Interviewer: The target is an NYN domain-containing protein from Hyphomicrobiales: MYFTAAMIRSSFFIDGFNLYHAIKRLNEPHLKWVDLMRLMHRQTSPKTETVQAVYYFSAYAHWLPDQRNRHEQYVAALNTSGVQIVLGQFKDKHKHCHECGTTWIQHEEKETDVNVALYVLNEAYRDTYDRAYIVSRDSDLKPAVEMVKMQFPKKEIFIVAPPHLGHSNDLIQVADGKQKIKKQQIEQSLFPATVQDHKGNVVATRPAEYDPPKLPVTA

The starting minibinder is: MTLDEYQDQVLARYLRLLREMLDELSDLDDEGETAARRFARRSEAFYEDFFAELNVIAEARERERRAAQ

Computed backbone of the complex, before any changes:
């Protein structure tokens, strides 16, 4: 059935840290190998919406080389699926405890929320979407949502909760709608073990840590 | 240069300004709440400047759309 009205143009802005930590809490490591393009398509109504863009916001943990290597493979896979990658940076800050004199290096990353906000605003002004889906629980995004709604009252902002953890009440209060990512949707959206480009070249390989559990032999 | 390319340059510049601002705040001898309050005060001006530049581009884009009709 064809609609005579224009399709809703939907873009997704994914807080990669927030989503990663939510998936990690599921305690099924293979779910970290999720194709976010497929997962975001599952959040839309394909008869009324088109997926305009999917943005992924994260940063590499430079002090954790094994985790960084796994993350780089995942980003390579996401690039192949058409997800647009926006990377911030961690900053090392030397800290000391006033009470005990202990010193350490604190790794801070503060760019992701603001980068999400800047991209949501930039794409609103470029008029590339009618609806923005923000995948995050972080209430610090509330002012950015308020700004978009004030400047573009006809554009819609939907908040998508990562699996298990539910929505931010502060974000829901300013959003036009809410959705939740379900574990089953992630299970149905996994990348294959090797990810190839359109020419068949392998561009990413699933880290062994993300291998799915072996299925029971059921004949 | 197209308006899309110019807007990409504006976005890139504001991403760099954000990083510089966060680096300055992180370099201060501060507690987390203090840094957050300073960022909140500076972020209003930062966003206002970004909006102003984006509005100029949006108006130019609308003029281009009308001229093409």
């Amino acid at each position: 059935m064809y609609f005579t009205a224009a399709m809703i143009r939907s873009s997704f802005f994914i807080d990669g840290f927030n989503l990663y930590h939510a998936i990690k809490r599921l305690n099924e490591p293979h779910l970290k190998w999720v194709d976010l393009m497929r997962l975001m398509h599952r959040q839309t109504s394909p008869k009324t919406e088109t997926v305009q863009a999917v943005y992924y916001f994260s940063a590499y943990a430079h002090w954790l080389p094994d985790q960084r290597n796994r993350h780089e493979q995942y980003v390579a896979a996401l690039n192949t699926s058409g997800v647009q990658i926006v990377l911030g940076q961690f900053k090392d800050k030397h800290k000391h405890c006033h009470e005990c004199g202990t010193t350490w290096i604190q790794h801070e990353e503060k760019e992701t929320d603001v980068n999400v906000a800047l991209y949501v605003l930039n794409e609103a002004y470029r008029d590339t979407y009618d609806r923005a889906y923000i995948v995050s629980r972080d209430s610090d995004l509330k002012p950015a949502v308020e700004m978009v709604k004030m400047q573009f009252p006809k554009k819609e902002i939907f908040i998508v909760a990562p699996p298990h953890l539910g929505h931010s009440n502060d974000l829901i209060q300013v959003a036009d709608g809410k959705q939740k990512i379900k574990k089953q949707q992630i299970e149905q959206s996994l990348f294959p073990a090797t990810v190839q480009d359109h020419k068949g070249n392998v561009v990413a390989t699933r880290p062994a840590e993300y291998d799915p559990p072996k299925l029971p032999v059921t004949a | 240069m197209t308006l899309d390319e110019y807007q990409d340059q504006v976005l890139a510049r504001y991403l760099r300004l954000l990083r510089e601002m966060l680096d300055e705040l992180s370099d201060l001898d501060d507690e987390g709440e203090t840094a957050a309050r300073r960022f909140a005060r500076r972020s209003e001006a930062f966003y206002e400047d970004f909006f102003a530049e984006l509005n100029v581009i949006a108006e130019a884009r609308e003029r281009e759309r009308r001229a093409a009709q």

All structures here are modelled, so every effect on binding is a prediction rather than a measurement.

What happens with D8→M and R19→W in the binder's first helix?

Designer: D8 forms a salt bridge with target R126, while R19 pairs with target E111 and rests against Q89. The mutant is predicted to bind far more weakly and cannot be placed reliably. Losing both charge pairs is a plausible cause.

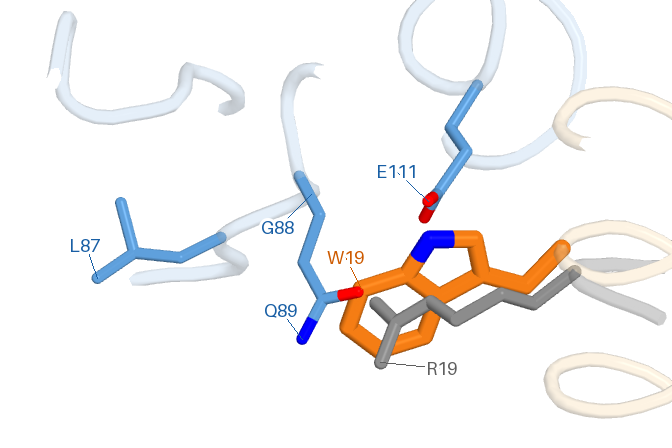
R19→W overlaid on the earlier pose near target Q89 and E111, with the old side chain gray, the new one orange and target residues blue. Dashes in these pictures mark polar contacts in a single prediction; some don't hold up in repeat predictions, and the text doesn't count them.

Interviewer: From the start again, what about L11→I with D30→P?

Designer: L11, in the first helix, touches target Y119 and N122; D30, in the loop, has no lasting contact. A much weaker binder is expected, with no dependable pose. Isoleucine's branching may fit poorly, or proline may distort the loop.

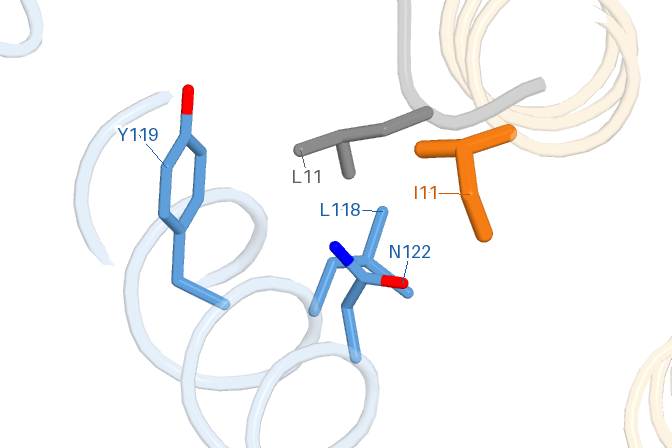
L11→I beside target L118, Y119 and N122.

Interviewer: And F51→A, in the second helix?

Designer: F51 lies against target L121, Y125 and M147. This mutant is predicted to bind far more tightly and becomes the running best. Alanine touches only Y125, and binder N55 loses its hydrogen bond there, but binder Y47 reaches target P143, and binder F50 and L54 reach target N122. The bulky ring probably keeps the helix from settling.

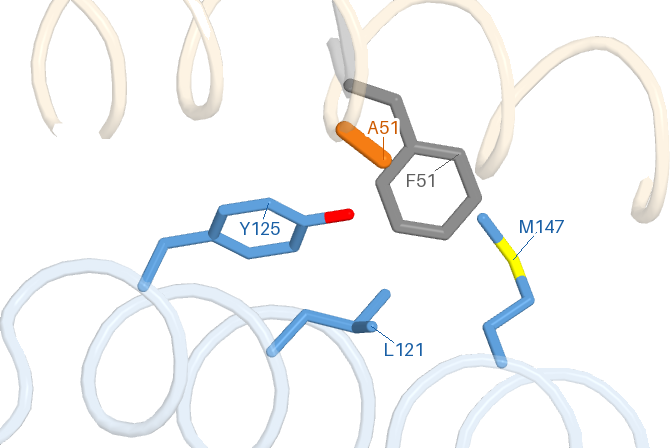
F51→A among target L121, Y125 and M147.

Interviewer: Carrying A51 forward, what do R19→Y and Y47→I do?

Designer: R19 pairs with target E111, and Y47, in the second helix, covers target V114, A117, L118, L121, P143 and M147. The prediction is weaker binding. Y19 only grazes E111, and I47 keeps just M147, so either the lost charge or the reduced packing could be responsible.

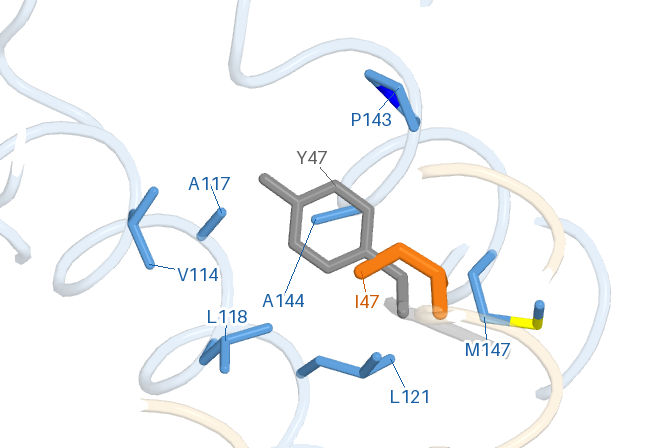
Y47→I with target V114, A117, L118, L121, P143 and M147.

Interviewer: How does L11→P fare?

Designer: It replaces the leucine against target Y119 and N122, and is expected to give a far weaker binder. No reliable pose emerges. Proline cannot donate a backbone hydrogen bond, so it probably disrupts the helix.

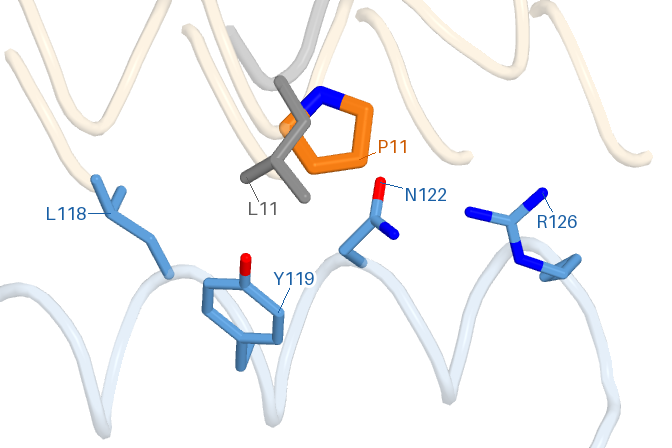
L11→P overlaid on the earlier pose near target L118, Y119 and N122.

Interviewer: What about D4→P with R19→T?

Designer: D4, early in the first helix, forms a salt bridge with target R126, as R19 does with target E111. The mutant is predicted to bind much more weakly, and its placement is uncertain. Removing both charges may explain that, though proline could also matter.

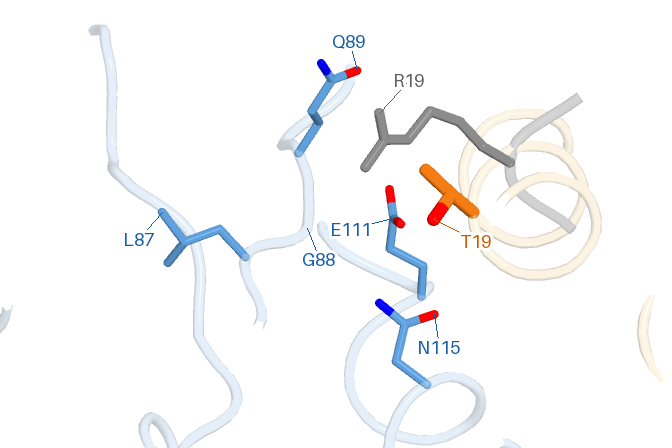
R19→T overlaid on the earlier pose near target Q89 and E111.

Interviewer: And S26→E with A35→Y?

Designer: S26, late in the first helix, touches target K91; A35, in the second, touches target K110. Predicted binding is about the same, so neither is kept. Y35 still meets K110. E26 gains a salt bridge to K91, but binder D27 loses its own, and E26 sits near the target's negative E108. These effects may cancel.

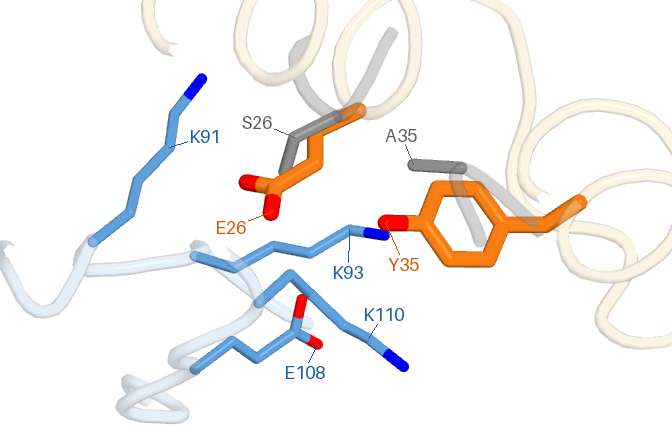
S26→E and A35→Y with target K91, K93, E108 and K110.

Interviewer: What does Y47→F do?

Designer: It removes the hydroxyl from the ring lying on the target's hydrophobic patch. An equally good binder is expected, and tyrosine stays. Phenylalanine keeps every contact except target P143, suggesting the hydroxyl adds little.

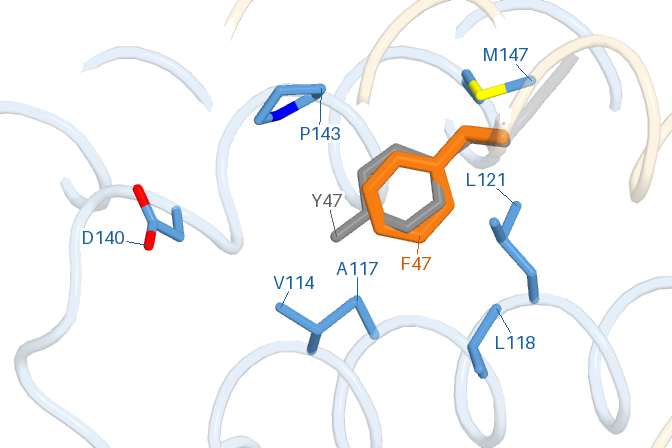
Y47→F with target A117, L118, L121, P143 and M147.

Interviewer: How about D8→G with R61→A?

Designer: Both residues meet target R126: D8 through a salt bridge, and R61, late in the second helix, by contact despite their like charges. Far weaker binding is predicted, without a trustworthy pose. Any relief from repulsion seems outweighed, perhaps by the lost contacts or by glycine loosening the helix.

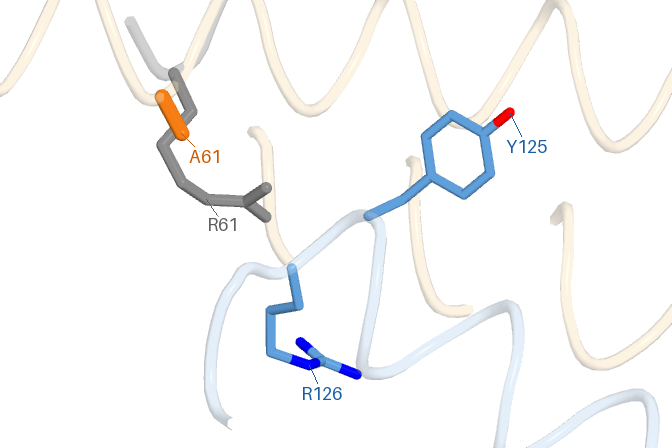
R61→A overlaid on the earlier pose near target Y125 and R126.

Interviewer: And N55→K?

Designer: N55, in the second helix, rests on target Y125. Predicted binding hardly moves, so the running best stands. Lysine keeps that contact, and binder R61 gains a hydrogen bond to the Y125 backbone, apparently to little effect.

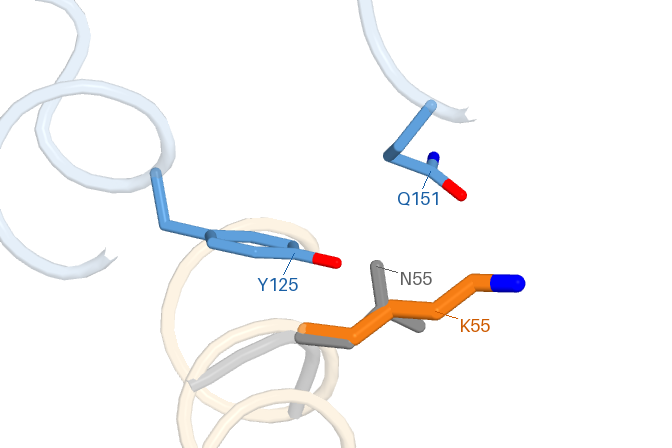
N55→K beside target Y125 and Q151.

Interviewer: What if L18→A accompanies N55→K?

Designer: L18, in the first helix, touches target V114, and N55 touches target Y125. This mutant is expected to be a stronger binder, and both mutations carry forward. K55 stays on Y125, and A18 only brushes target V114 and L118, while binder L11 and Y14 gain contact with L118. Since N55→K alone is neutral, alanine probably drives the gain, perhaps by letting its neighbours sit closer.

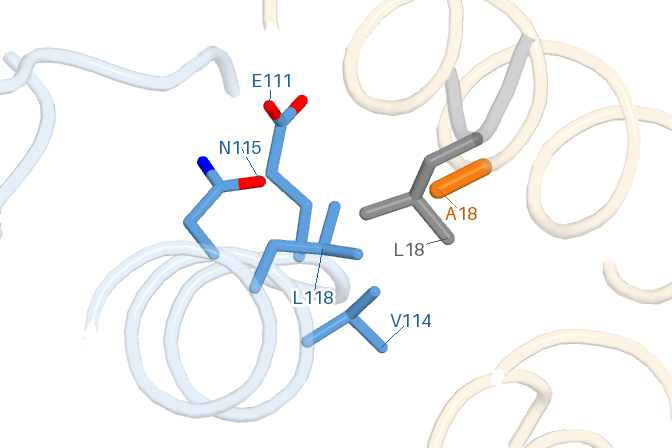
L18→A with target E111, V114, N115 and L118.

Interviewer: What comes of L15→M with D29→G?

Designer: L15, in the first helix, lies against target N115, L118 and Y119; D29, in the loop, skims target K93. No real change in binding is predicted, and neither is kept. Glycine makes no lasting contact, while methionine meets the same residues as leucine and seems an adequate substitute.

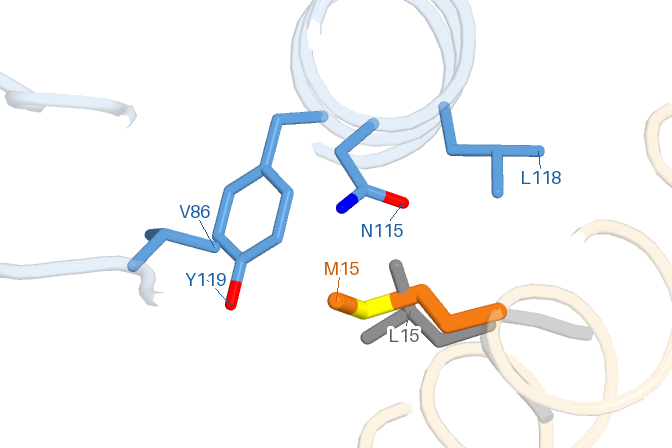
L15→M with target V86, N115, L118 and Y119.

Interviewer: And D30→E with F39→R?

Designer: D30 has no steady partner, and F39, in the second helix, touches target V114. The mutant is predicted to bind more tightly and becomes the running best. R39 forms salt bridges with target D113 and D140 and a hydrogen bond to the backbone of target K110, while E30 stays free. Matching that acidic patch is the likely reason, though neither mutation appears alone.

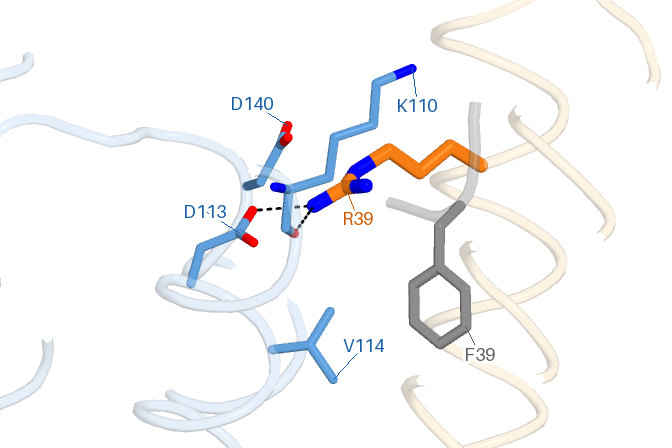
F39→R with target K110, D113, V114 and D140.

Interviewer: What about Y47→A with R61→W?

Designer: Y47 covers the target's hydrophobic patch, now including A144, and R61 lies against target R126. A far weaker binder is expected, with no reliable placement. Alanine may leave the patch bare, or tryptophan may crowd its surroundings.

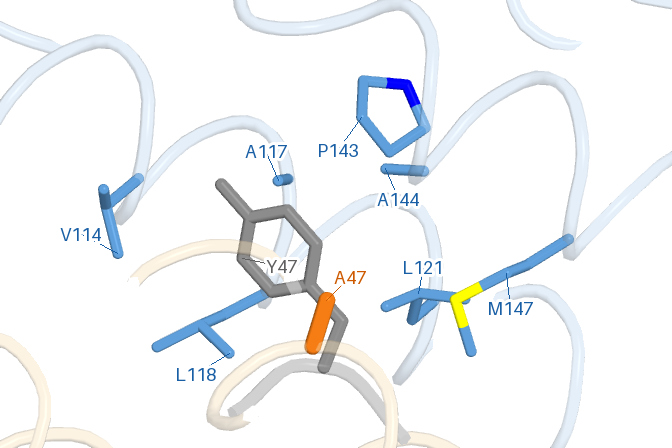
Y47→A overlaid on the earlier pose near target L118, L121, P143 and M147.

Interviewer: How do S26→D and Y47→E fare?

Designer: S26 touches target K91 and hydrogen-bonds to K93 and E108; Y47 occupies that same patch. The mutant is predicted to bind about as tightly and is not kept. E47 retains only target A117 and M147, while D26 forms salt bridges with target K91 and K110. These may offset the lost packing, but other salt bridges shift too, so the contacts don't fully explain it.

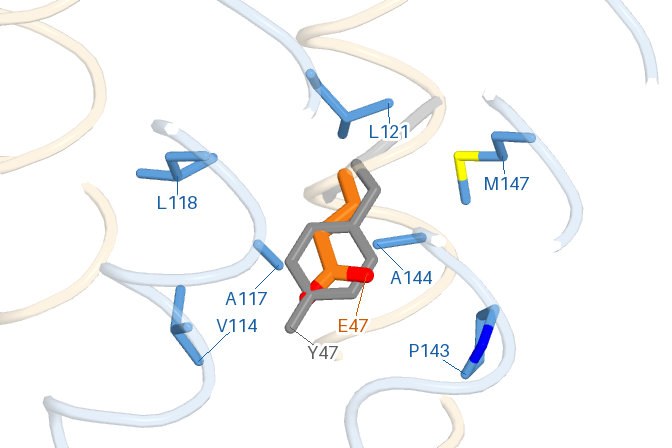
Y47→E with target A117, L118, L121 and M147.

Interviewer: And D4→E?

Designer: D4 holds target R126 through a salt bridge and a backbone hydrogen bond. Expected binding is essentially unchanged, and aspartate stays. Glutamate scarcely touches R126, which suggests this pairing is dispensable.

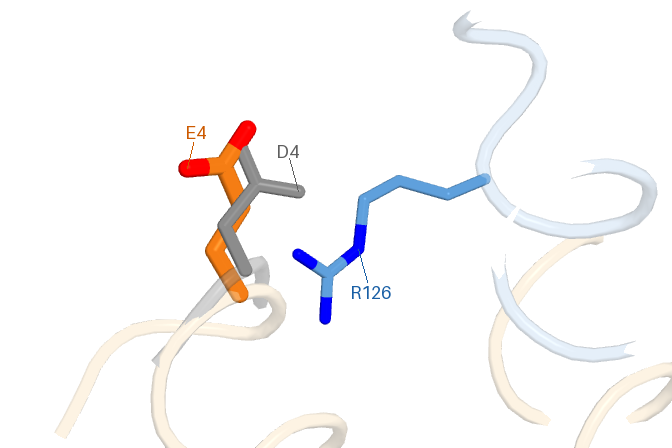
D4→E beside target R126.

Interviewer: What happens with L15→F and A18→L?

Designer: L15 meets target N115, L118 and Y119, and A18 brushes target V114 and L118. This mutant is predicted to bind more weakly. F15 gains target V86 but leaves L118; L18 presses on V114 and L118, and binder Y47 loses L118. The added bulk probably displaces neighbours, though either mutation could contribute.

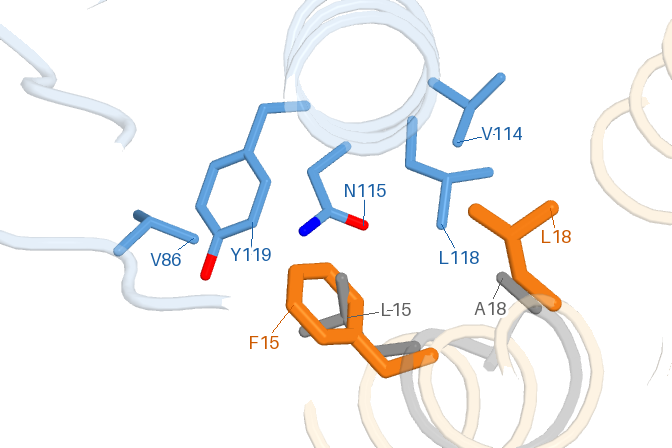
L15→F and A18→L with target V86, V114, N115, L118 and Y119.

Interviewer: Which design is best overall?

Designer: The one carrying L18→A, D30→E, F39→R, F51→A and N55→K, which is expected to be a far stronger binder than the start: MTLDEYQDQVLARYLRLAREMLDELSDLDEEGETAARRRARRSEAFYEDFAAELKVIAEARERERRAAQ

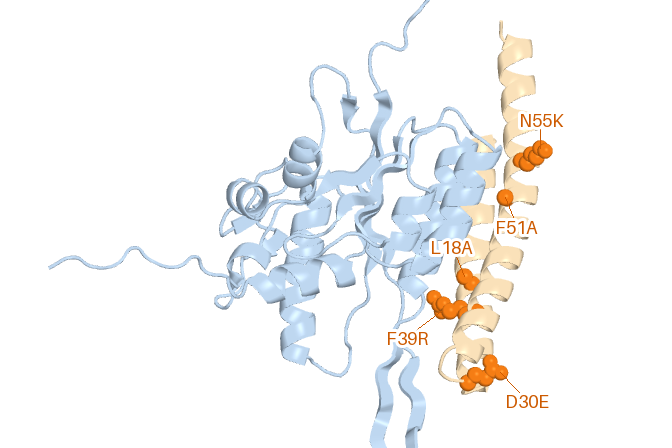
The final complex, with the target pale blue, the binder pale orange and side chains that differ from the start as orange spheres.

Interviewer: What does this target want from a binder?

Designer: The predictions favor a hydrophobic face, with binder L11, L15, F46, Y47, F50 and L54 along the target helix bearing L118, Y119, L121 and Y125. They prefer alanine at binder position 51, and probably at 18. Position 15 accepts leucine or methionine, and 47 accepts tyrosine or phenylalanine, or even glutamate alongside D26.

Around that face they favor complementary charges: binder D8 against target R126, binder R19 against target E111, and binder R39 against target D113 and D140. They disfavor proline at 11 and a bulky ring at 51. Less certainly, because the mutations come in pairs, they argue against removing the charges at 8 and 19, enlarging 15 and 18 together, or putting alanine or isoleucine at 47.